Mutating a minibinder against a mycobacterial ESAT-6-like protein

The target is an ESAT-6-like protein from Mycobacteriaceae, or possibly one domain of it. Its site runs along the helices and takes in a loop between them.

Target sequence: MFNTDTDRMLEAATTLDNIRNEVLGELNRYVTMNQDLTGSGFQGTAALASMRTTEDIATTARTVSARFEACINQMRNSAHQYTQMNQDNAATLGNIQSA

Starting design, a 79-residue minibinder: HHRLIFRKLKANGDRHDSDYEARREEILSNPDMSEEEKEKKLKMAEKLYRFGDKFIDRIDDAVDEAEAVLVRFQKSPNQ

Modelled complex:
Amino acid sequence: MFNTDTDRMLEAATTLDNIRNEVLGELNRYVTMNQDLTGSGFQGTAALASMRTTEDIATTARTVSARFEACINQMRNSAHQYTQMNQDNAATLGNIQSA
Amino acid sequence: HHRLIFRKLKANGDRHDSDYEARREEILSNPDMSEEEKEKKLKMAEKLYRFGDKFIDRIDDAVDEAEAVLVRFQKSPNQ
């Protein structure tokens, strides 16, 4: 078994992490832009509705981020366990540990 | 399951659109705003609308990109 699958798994985790960080950065900018528009003491039904919509979008983005983080952690942990198993097999020389 | 996320994104997009239209009307009809202040607020509202629309699309794309990545490591079709 090549280490190619482990390398691909770690690359995928990094790709998800980059996407996750981009989404969180855009969320911060979105929240700031909304606060700038609504933070002038102006109050109205539309302004209040926009604040609630902003919170719901932020919740959705944070849910996506949390699911990415869980996936990233699982992929990195799996790659680490696979790497350890390959090192153990190499150390025993001449014995290939199956599955 | 990410099906709930897609449903939330759809609802978020619809509300984002209607919130923008309502915000424009509220600004334009505000008797306590000068014309200069109305113009500034309308430009900010339009900028927020375009950014938010792109942001919601970016979240949707991120979920799709994550699914494409994860297919390569499937243990089960439901994971």

The target's helices present nonpolar and aromatic side chains, including Y30, M33, L37, I57, V64 and F68, alongside the acidic E22, E26 and D56. Its loop contributes S40 and F42. The binder lays two helices against this surface.

All structures and effects on binding here come from a structure prediction model, so they are plausible estimates rather than measurements. Each candidate is built from and compared with the best design so far, called the reference, and its mutations are kept only if it improves on that design.

1. G52L and A66F make a candidate that is much less likely to bind, by the model. In the reference, both positions lie on the binder's second helix, where G52 grazes target Y30 and A66 rests against target F68. The model cannot place the candidate reliably, so its contacts are unknown. Both mutations add considerable bulk facing the target, which suggests crowding at one position or both.

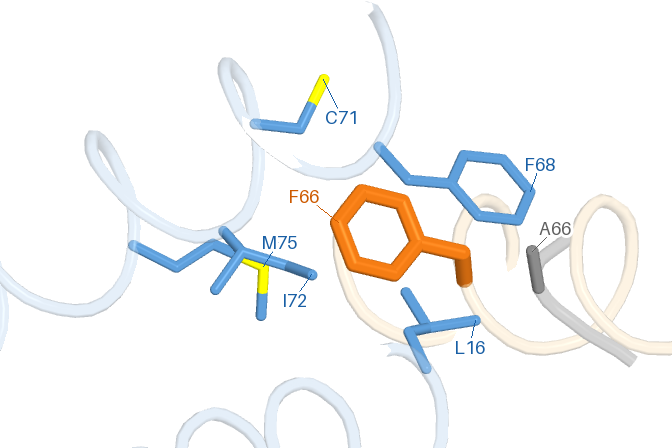
Binder mutation A66F, with the old side chain in gray, the new one in orange, and target residues including L16, F68 and C71 in blue. These views use one predicted model apiece and draw its polar contacts as dashes; the text follows the consensus of the predictions, so the two can differ.

2. With F51I and F55Y, the model finds binding far less likely. On the second helix, binder F51 lies against target E26, R29, Y30 and M33, while binder F55 reaches among target V23, L27, Y30, I57 and A61. No dependable complex emerges for the candidate. A tyrosine hydroxyl may be costly to bury in such nonpolar surroundings, but the loss of the ring at 51 could also contribute.

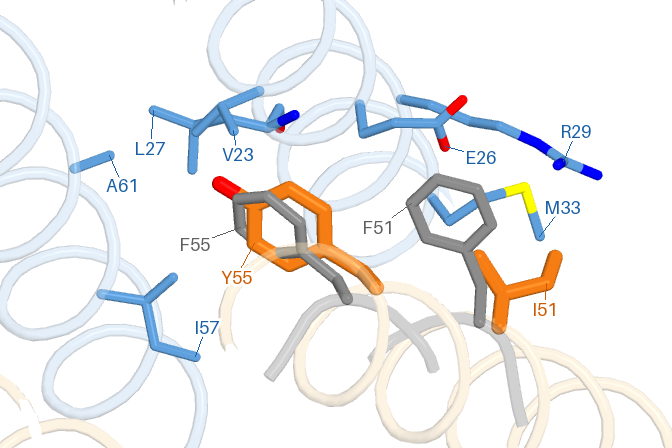
F55Y and F51I among target V23, E26, L27, R29, M33 and I57.

3. N12M with A62T lowers the predicted likelihood of binding. Binder N12, on the first helix, touches target I57 and hydrogen-bonds to target T60. Methionine meets target D56, I57 and T60 but gives up that bond, while binder T62 fits closer to target I19 and F68 than alanine does. Binder I5 also loses target R67, and binder L9 loses target T60, so a loosened first helix may be the cause.

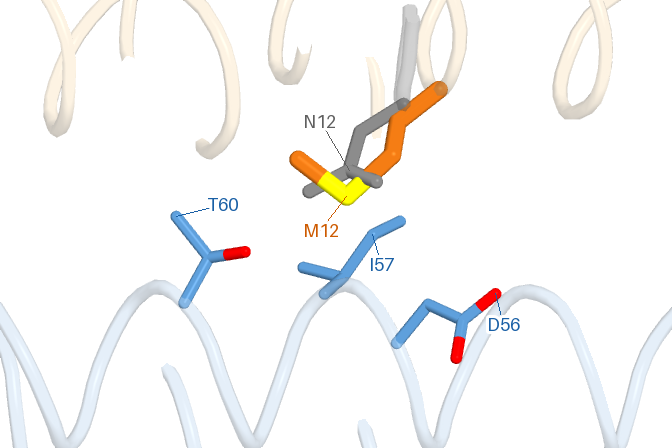
N12M beside target D56, I57 and T60.

4. The candidate carrying H1E and N12K is less likely to bind, by the model. At the binder's tip, H1 brushes target R67, whereas glutamate finds no lasting partner. Binder K12 lies against target D56 and I57 without forming a salt bridge, and the hydrogen bond to target T60 disappears. Binder I5, L9 and R23 lose contacts too. Asparagine's short amide may suit this spot better than a longer chain.

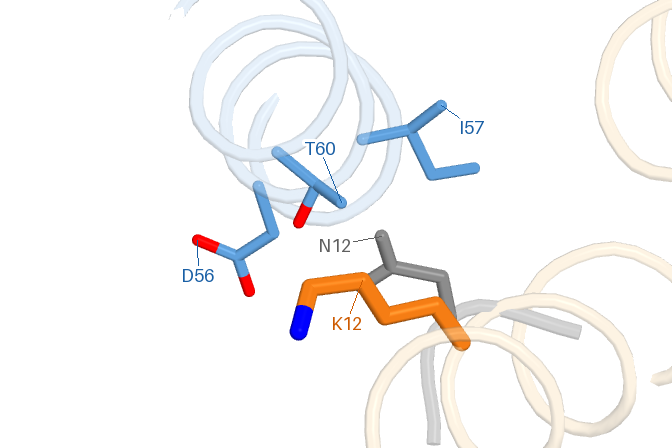
N12K with target D56, I57 and T60.

5. E26R and I56S sharply reduce the modelled chance of binding. In the reference, binder E26 on the first helix sits against target F42, G44 and A46 and hydrogen-bonds to the backbone of target T45. Binder I56 meets target I57. The candidate's placement is too uncertain to interpret. Arginine cannot accept a hydrogen bond as glutamate does, and serine removes nonpolar surface, so either could be responsible.

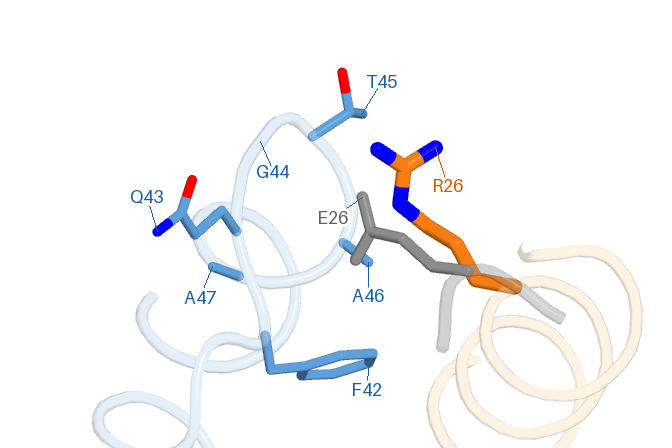
E26R near target F42, G44, T45 and A46.

6. R23Y together with K47M is less likely to bind, according to the model. Binder R23, on the first helix, touches target L37 and hydrogen-bonds to target S50. Tyrosine loses that bond but adds target F42 and A46. On the second helix, binder K47 rests on target M33, which methionine only skims. Binder D19 and E26 also slip from target S50 and G44, respectively, and these losses may outweigh the new aromatic contacts.

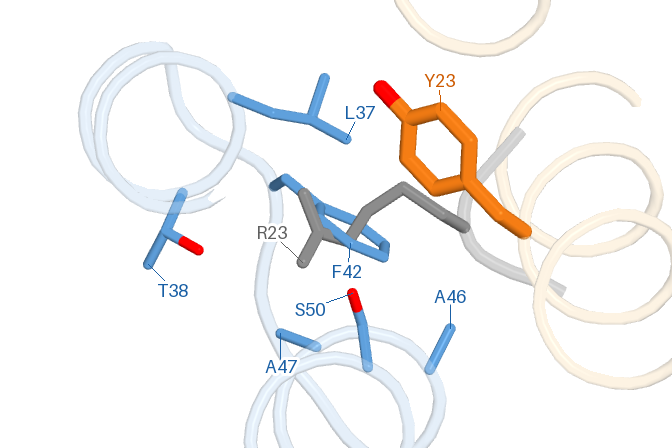
R23Y among target L37, F42, A46 and S50.

7. For D19E and R23E, predicted binding becomes much less likely. Binder D19 lies against target A49 and S50 and hydrogen-bonds to target T53, while binder R23 bonds to target S50. The model settles on no trustworthy arrangement for the candidate. Two glutamates a helical turn apart may repel each other and disturb these polar contacts.

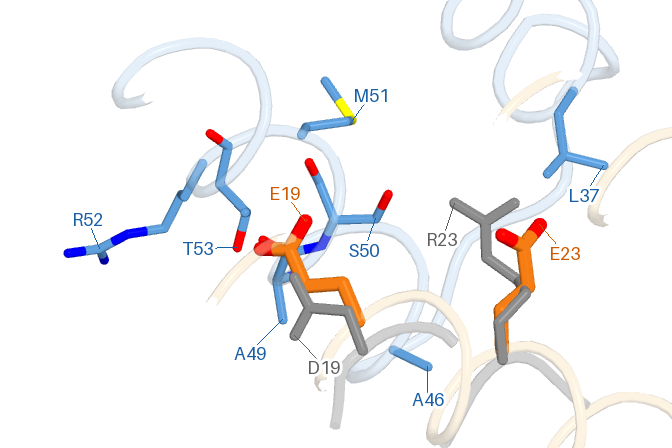
R23E and D19E, overlaid on the reference's pose, with target L37, A49, S50 and T53.

8. R15M and L48E give a candidate that is more likely to bind, by the model, and it becomes the reference. Binder R15 forms a salt bridge with target D56, whereas methionine hardly reaches target T53 and D56. On the second helix, binder L48 touches target Y30, M33 and N34, while glutamate rests against target L37. Binder E26 also loses its bond to the target T45 backbone. These changes are mostly losses and do not explain the improvement.

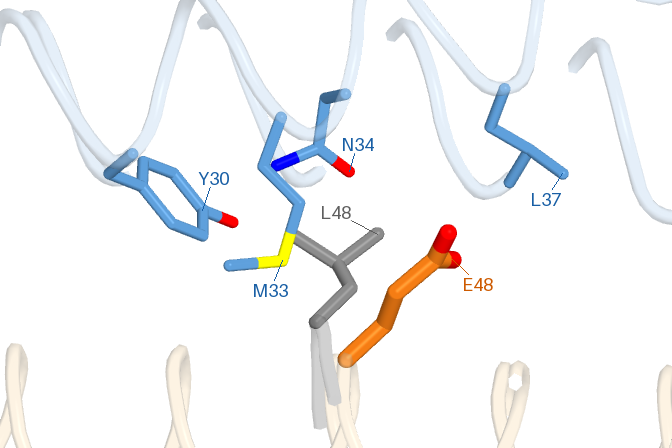
L48E beside target Y30, M33, N34 and L37.

9. D19Y with F51V leaves the design far less likely to bind in the model's view. In the reference, binder D19 hydrogen-bonds to target T53, and binder F51 covers target R29, Y30 and M33. The candidate has no reliable bound structure. A large ring may fit poorly where the short aspartate sits, and valine is a weak helix former, but the two effects cannot be separated.

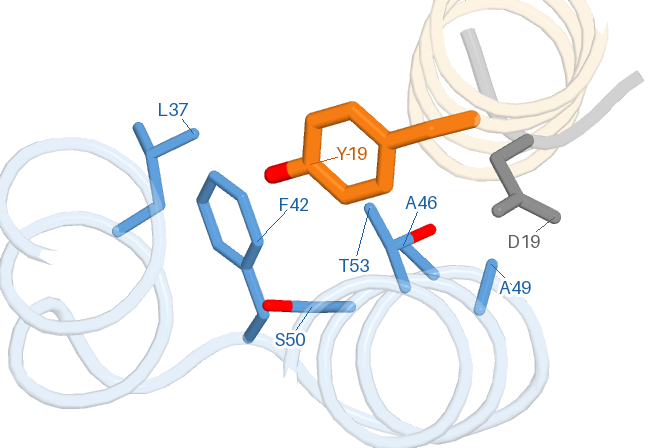
D19Y with target F42, A46, A49, S50 and T53.

10. M15K and E48L leave the modelled likelihood of binding about the same, so the reference stands. Binder K15 settles against target T53, which methionine only grazes. Leucine at 48 keeps target L37 and regains target Y30, M33 and N34. Farther along, binder L70 gains target C71 and binder F73 gains target A12. Added contacts evidently need not improve the prediction.

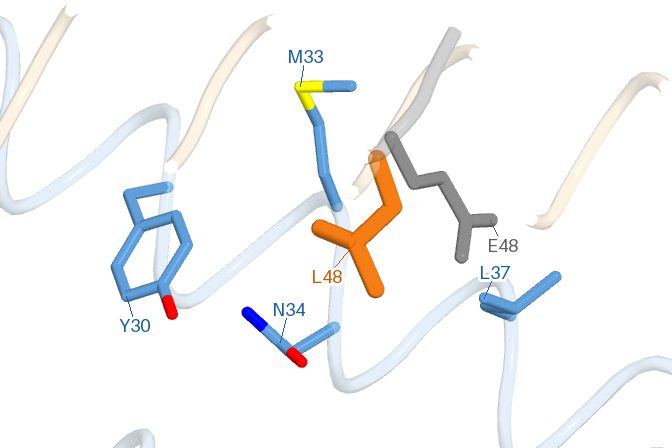
E48L beside target Y30, M33, N34 and L37.

11. With F51A and A66G, the model finds binding more likely, and both mutations are carried forward. Alanine at 51 retains target M33 but gives up the ring's contacts with target R29 and Y30. Binder A66 rests on target F68, while glycine only brushes target L16, I19 and F68. Binder F73 gains target M75. Smaller residues may let the second helix seat better, though neither mutation can be credited alone.

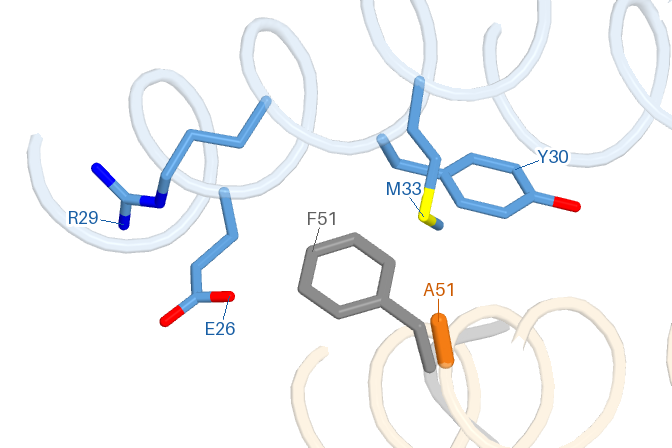
F51A facing target E26, R29, Y30 and M33.

12. The pair M15K and R58N is less likely to bind, by the model. Lysine at 15 improves on methionine's faint contact with target T53 and forms a salt bridge with target D56. On the second helix, R58N trades a salt bridge with target E22 for a hydrogen bond to target E26. Since M15K also appears in the neutral candidate 10, losing the arginine beside this acidic patch is the likelier cause.

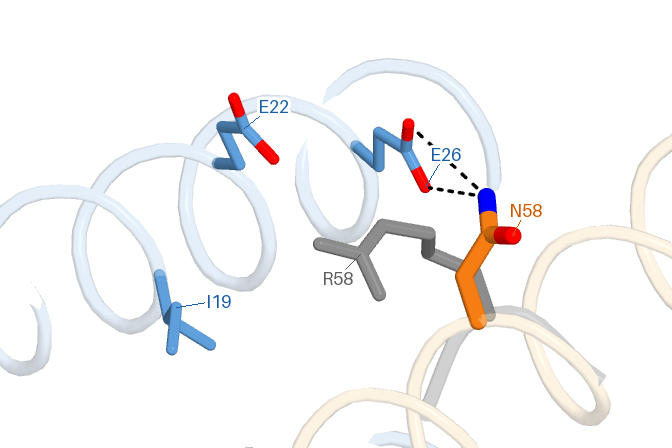
R58N near target I19, E22 and E26.

13. K8R and R23L raise the predicted likelihood of binding, making this candidate the reference. On the first helix, binder K8 only skims target T59, T60 and T63, while arginine hydrogen-bonds to T60. Leucine at 23 keeps the contact that arginine now has with target F42 and adds target A46. Binder I27 also gains target F42, and binder K41 bonds to the backbone of target S40. The polar anchor, the nonpolar cluster at the loop, or both may account for the gain.

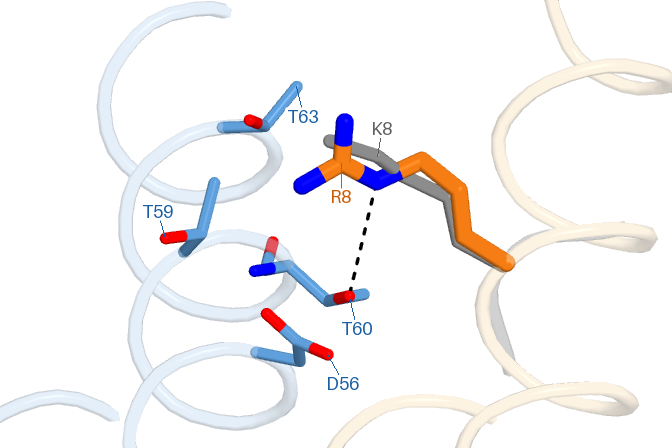
K8R with target D56, T59, T60 and T63.

14. E48I and A62I make binding much less likely, by the model. In the current reference, binder E48 hydrogen-bonds to target Y30 and N34. Isoleucine touches target M33, N34 and L37 but cannot make those bonds. Binder I62 presses on target I19, V23 and F68, which alanine scarcely reaches, and binder F55 loses target Y30. Because leucine at 48 is tolerated in candidate 10, isoleucine's branched shape or the bulk at 62 may matter more than the lost charge.

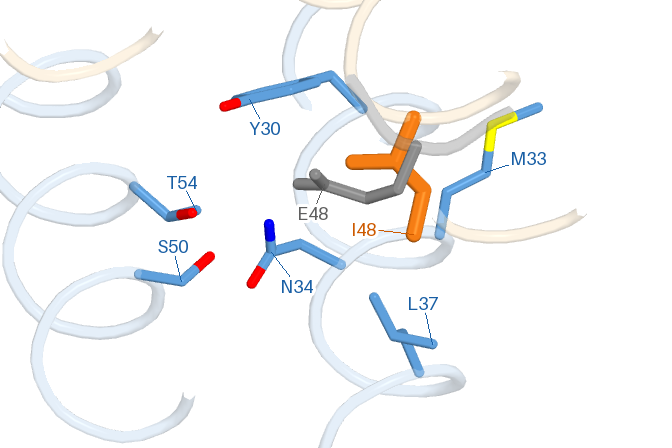
E48I among target Y30, M33, N34 and L37.

15. The model judges N12L with F55Y far less likely to bind. Leucine at 12 meets target D56, I57 and T60 without asparagine's hydrogen bond. Binder F55 sits among target E26, L27, Y30, I57 and A61, whereas tyrosine touches only target R29 and Y30. Binder E48 also loses its bond to target Y30. The hydroxyl plausibly drives the ring out of its nonpolar pocket, consistent with candidate 2, although F55Y is not isolated in either.

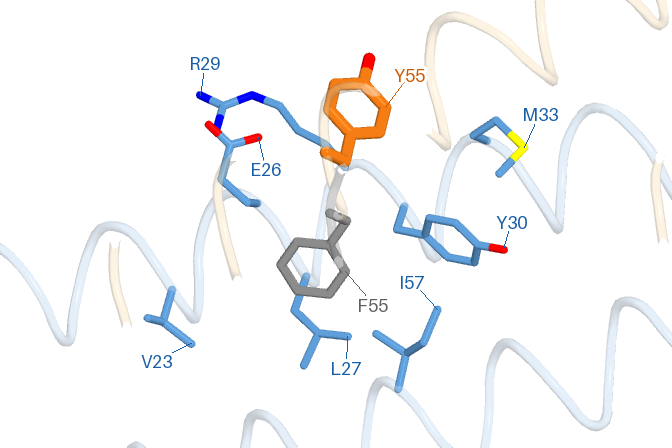
F55Y with target E26, L27, R29, Y30 and I57.

16. H1L and F55N bring a large drop in the predicted chance of binding. Binder residue 1 exchanges a backbone hydrogen bond to target R67 for simple packing. Asparagine at 55 bonds to target E26 and the target Y30 backbone but leaves target L27, I57 and A61. Binder E48 loses its bonds to target Y30 and N34. New polar contacts, including those from binder R8 and N12 to target D56, apparently cannot replace the buried ring.

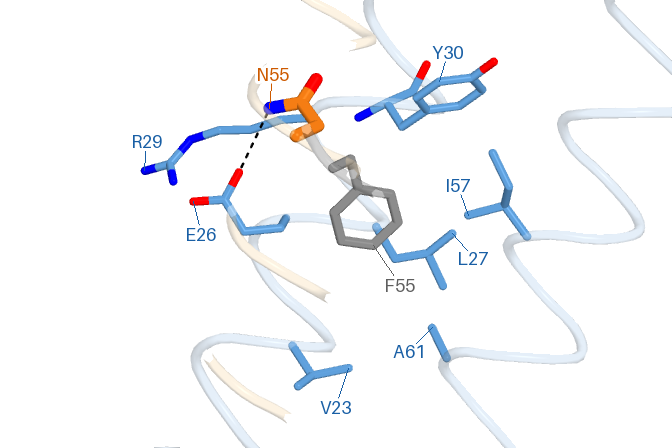
F55N among target E26, L27, Y30, I57 and A61.

17. A45L plus A51L is much less likely to bind, by the model. On the second helix, binder A45 grazes target L37, and leucine merely grazes target F42 instead. Binder A51 touches target Y30 and M33 in this reference, but leucine keeps only M33. Binder E48 also loses its hold on target Y30. The larger side chains may shift the helix, though size alone is an incomplete explanation, since earlier references accommodate phenylalanine at 51.

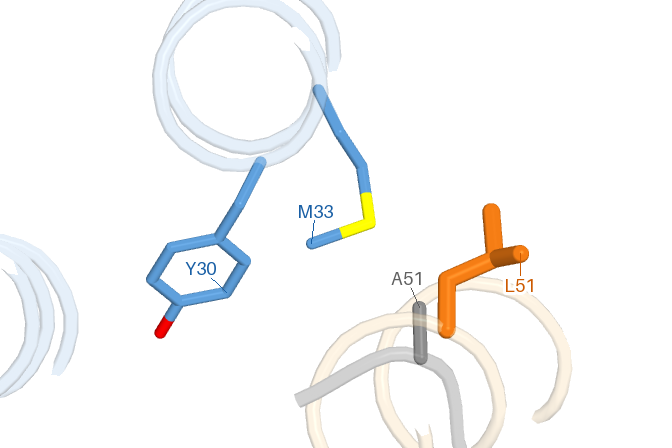
A51L beside target Y30 and M33.

The best design is candidate 13, which carries K8R, R15M, R23L, L48E, F51A and A66G. By the model, it is far more likely to bind than the starting design, and its interface is predicted with confidence.

Final sequence: HHRLIFRRLKANGDMHDSDYEALREEILSNPDMSEEEKEKKLKMAEKEYRAGDKFIDRIDDAVDEGEAVLVRFQKSPNQ

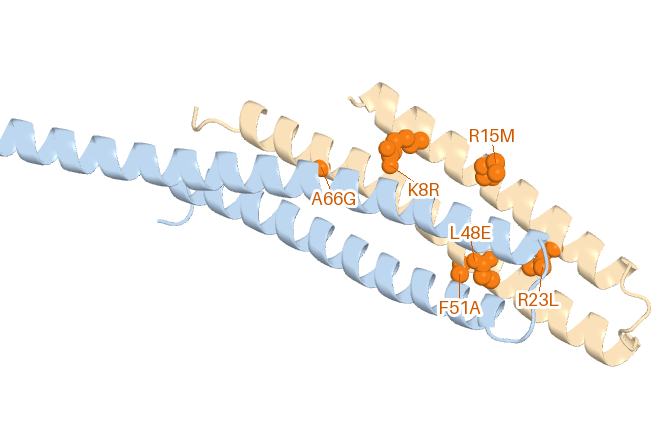
The whole final complex, with the target in pale blue, the binder in pale orange, and side chains that differ from the start as orange spheres.

The predictions favor a binder with a nonpolar core centered on phenylalanine at 55, seated among target L27, Y30, I57 and A61. Binder I56, I59, V63, V69 and F73 extend this surface along the target's helices, while binder L23, I27 and M44 gather around target F42. Small residues accompany the core: alanine at 45, 51 and 62, and glycine at 52 and 66.

Around it, the predictions favor polar side chains with specific partners. Binder R8 and N12 bond to target T60, binder D19 to target T53, and binder R58 to target E22. Binder E48 bonds to target Y30 and N34, although leucine appears tolerable there in an earlier reference. A salt bridge from binder position 15 seems unnecessary.

Because mutations come in pairs, each single-position preference is an inference. With that caution, the predictions argue against tyrosine or asparagine at 55, replacing N12, D19 or R58, enlarging the small residues of the second helix, and accepting extra contacts at the cost of the fit around target Y30.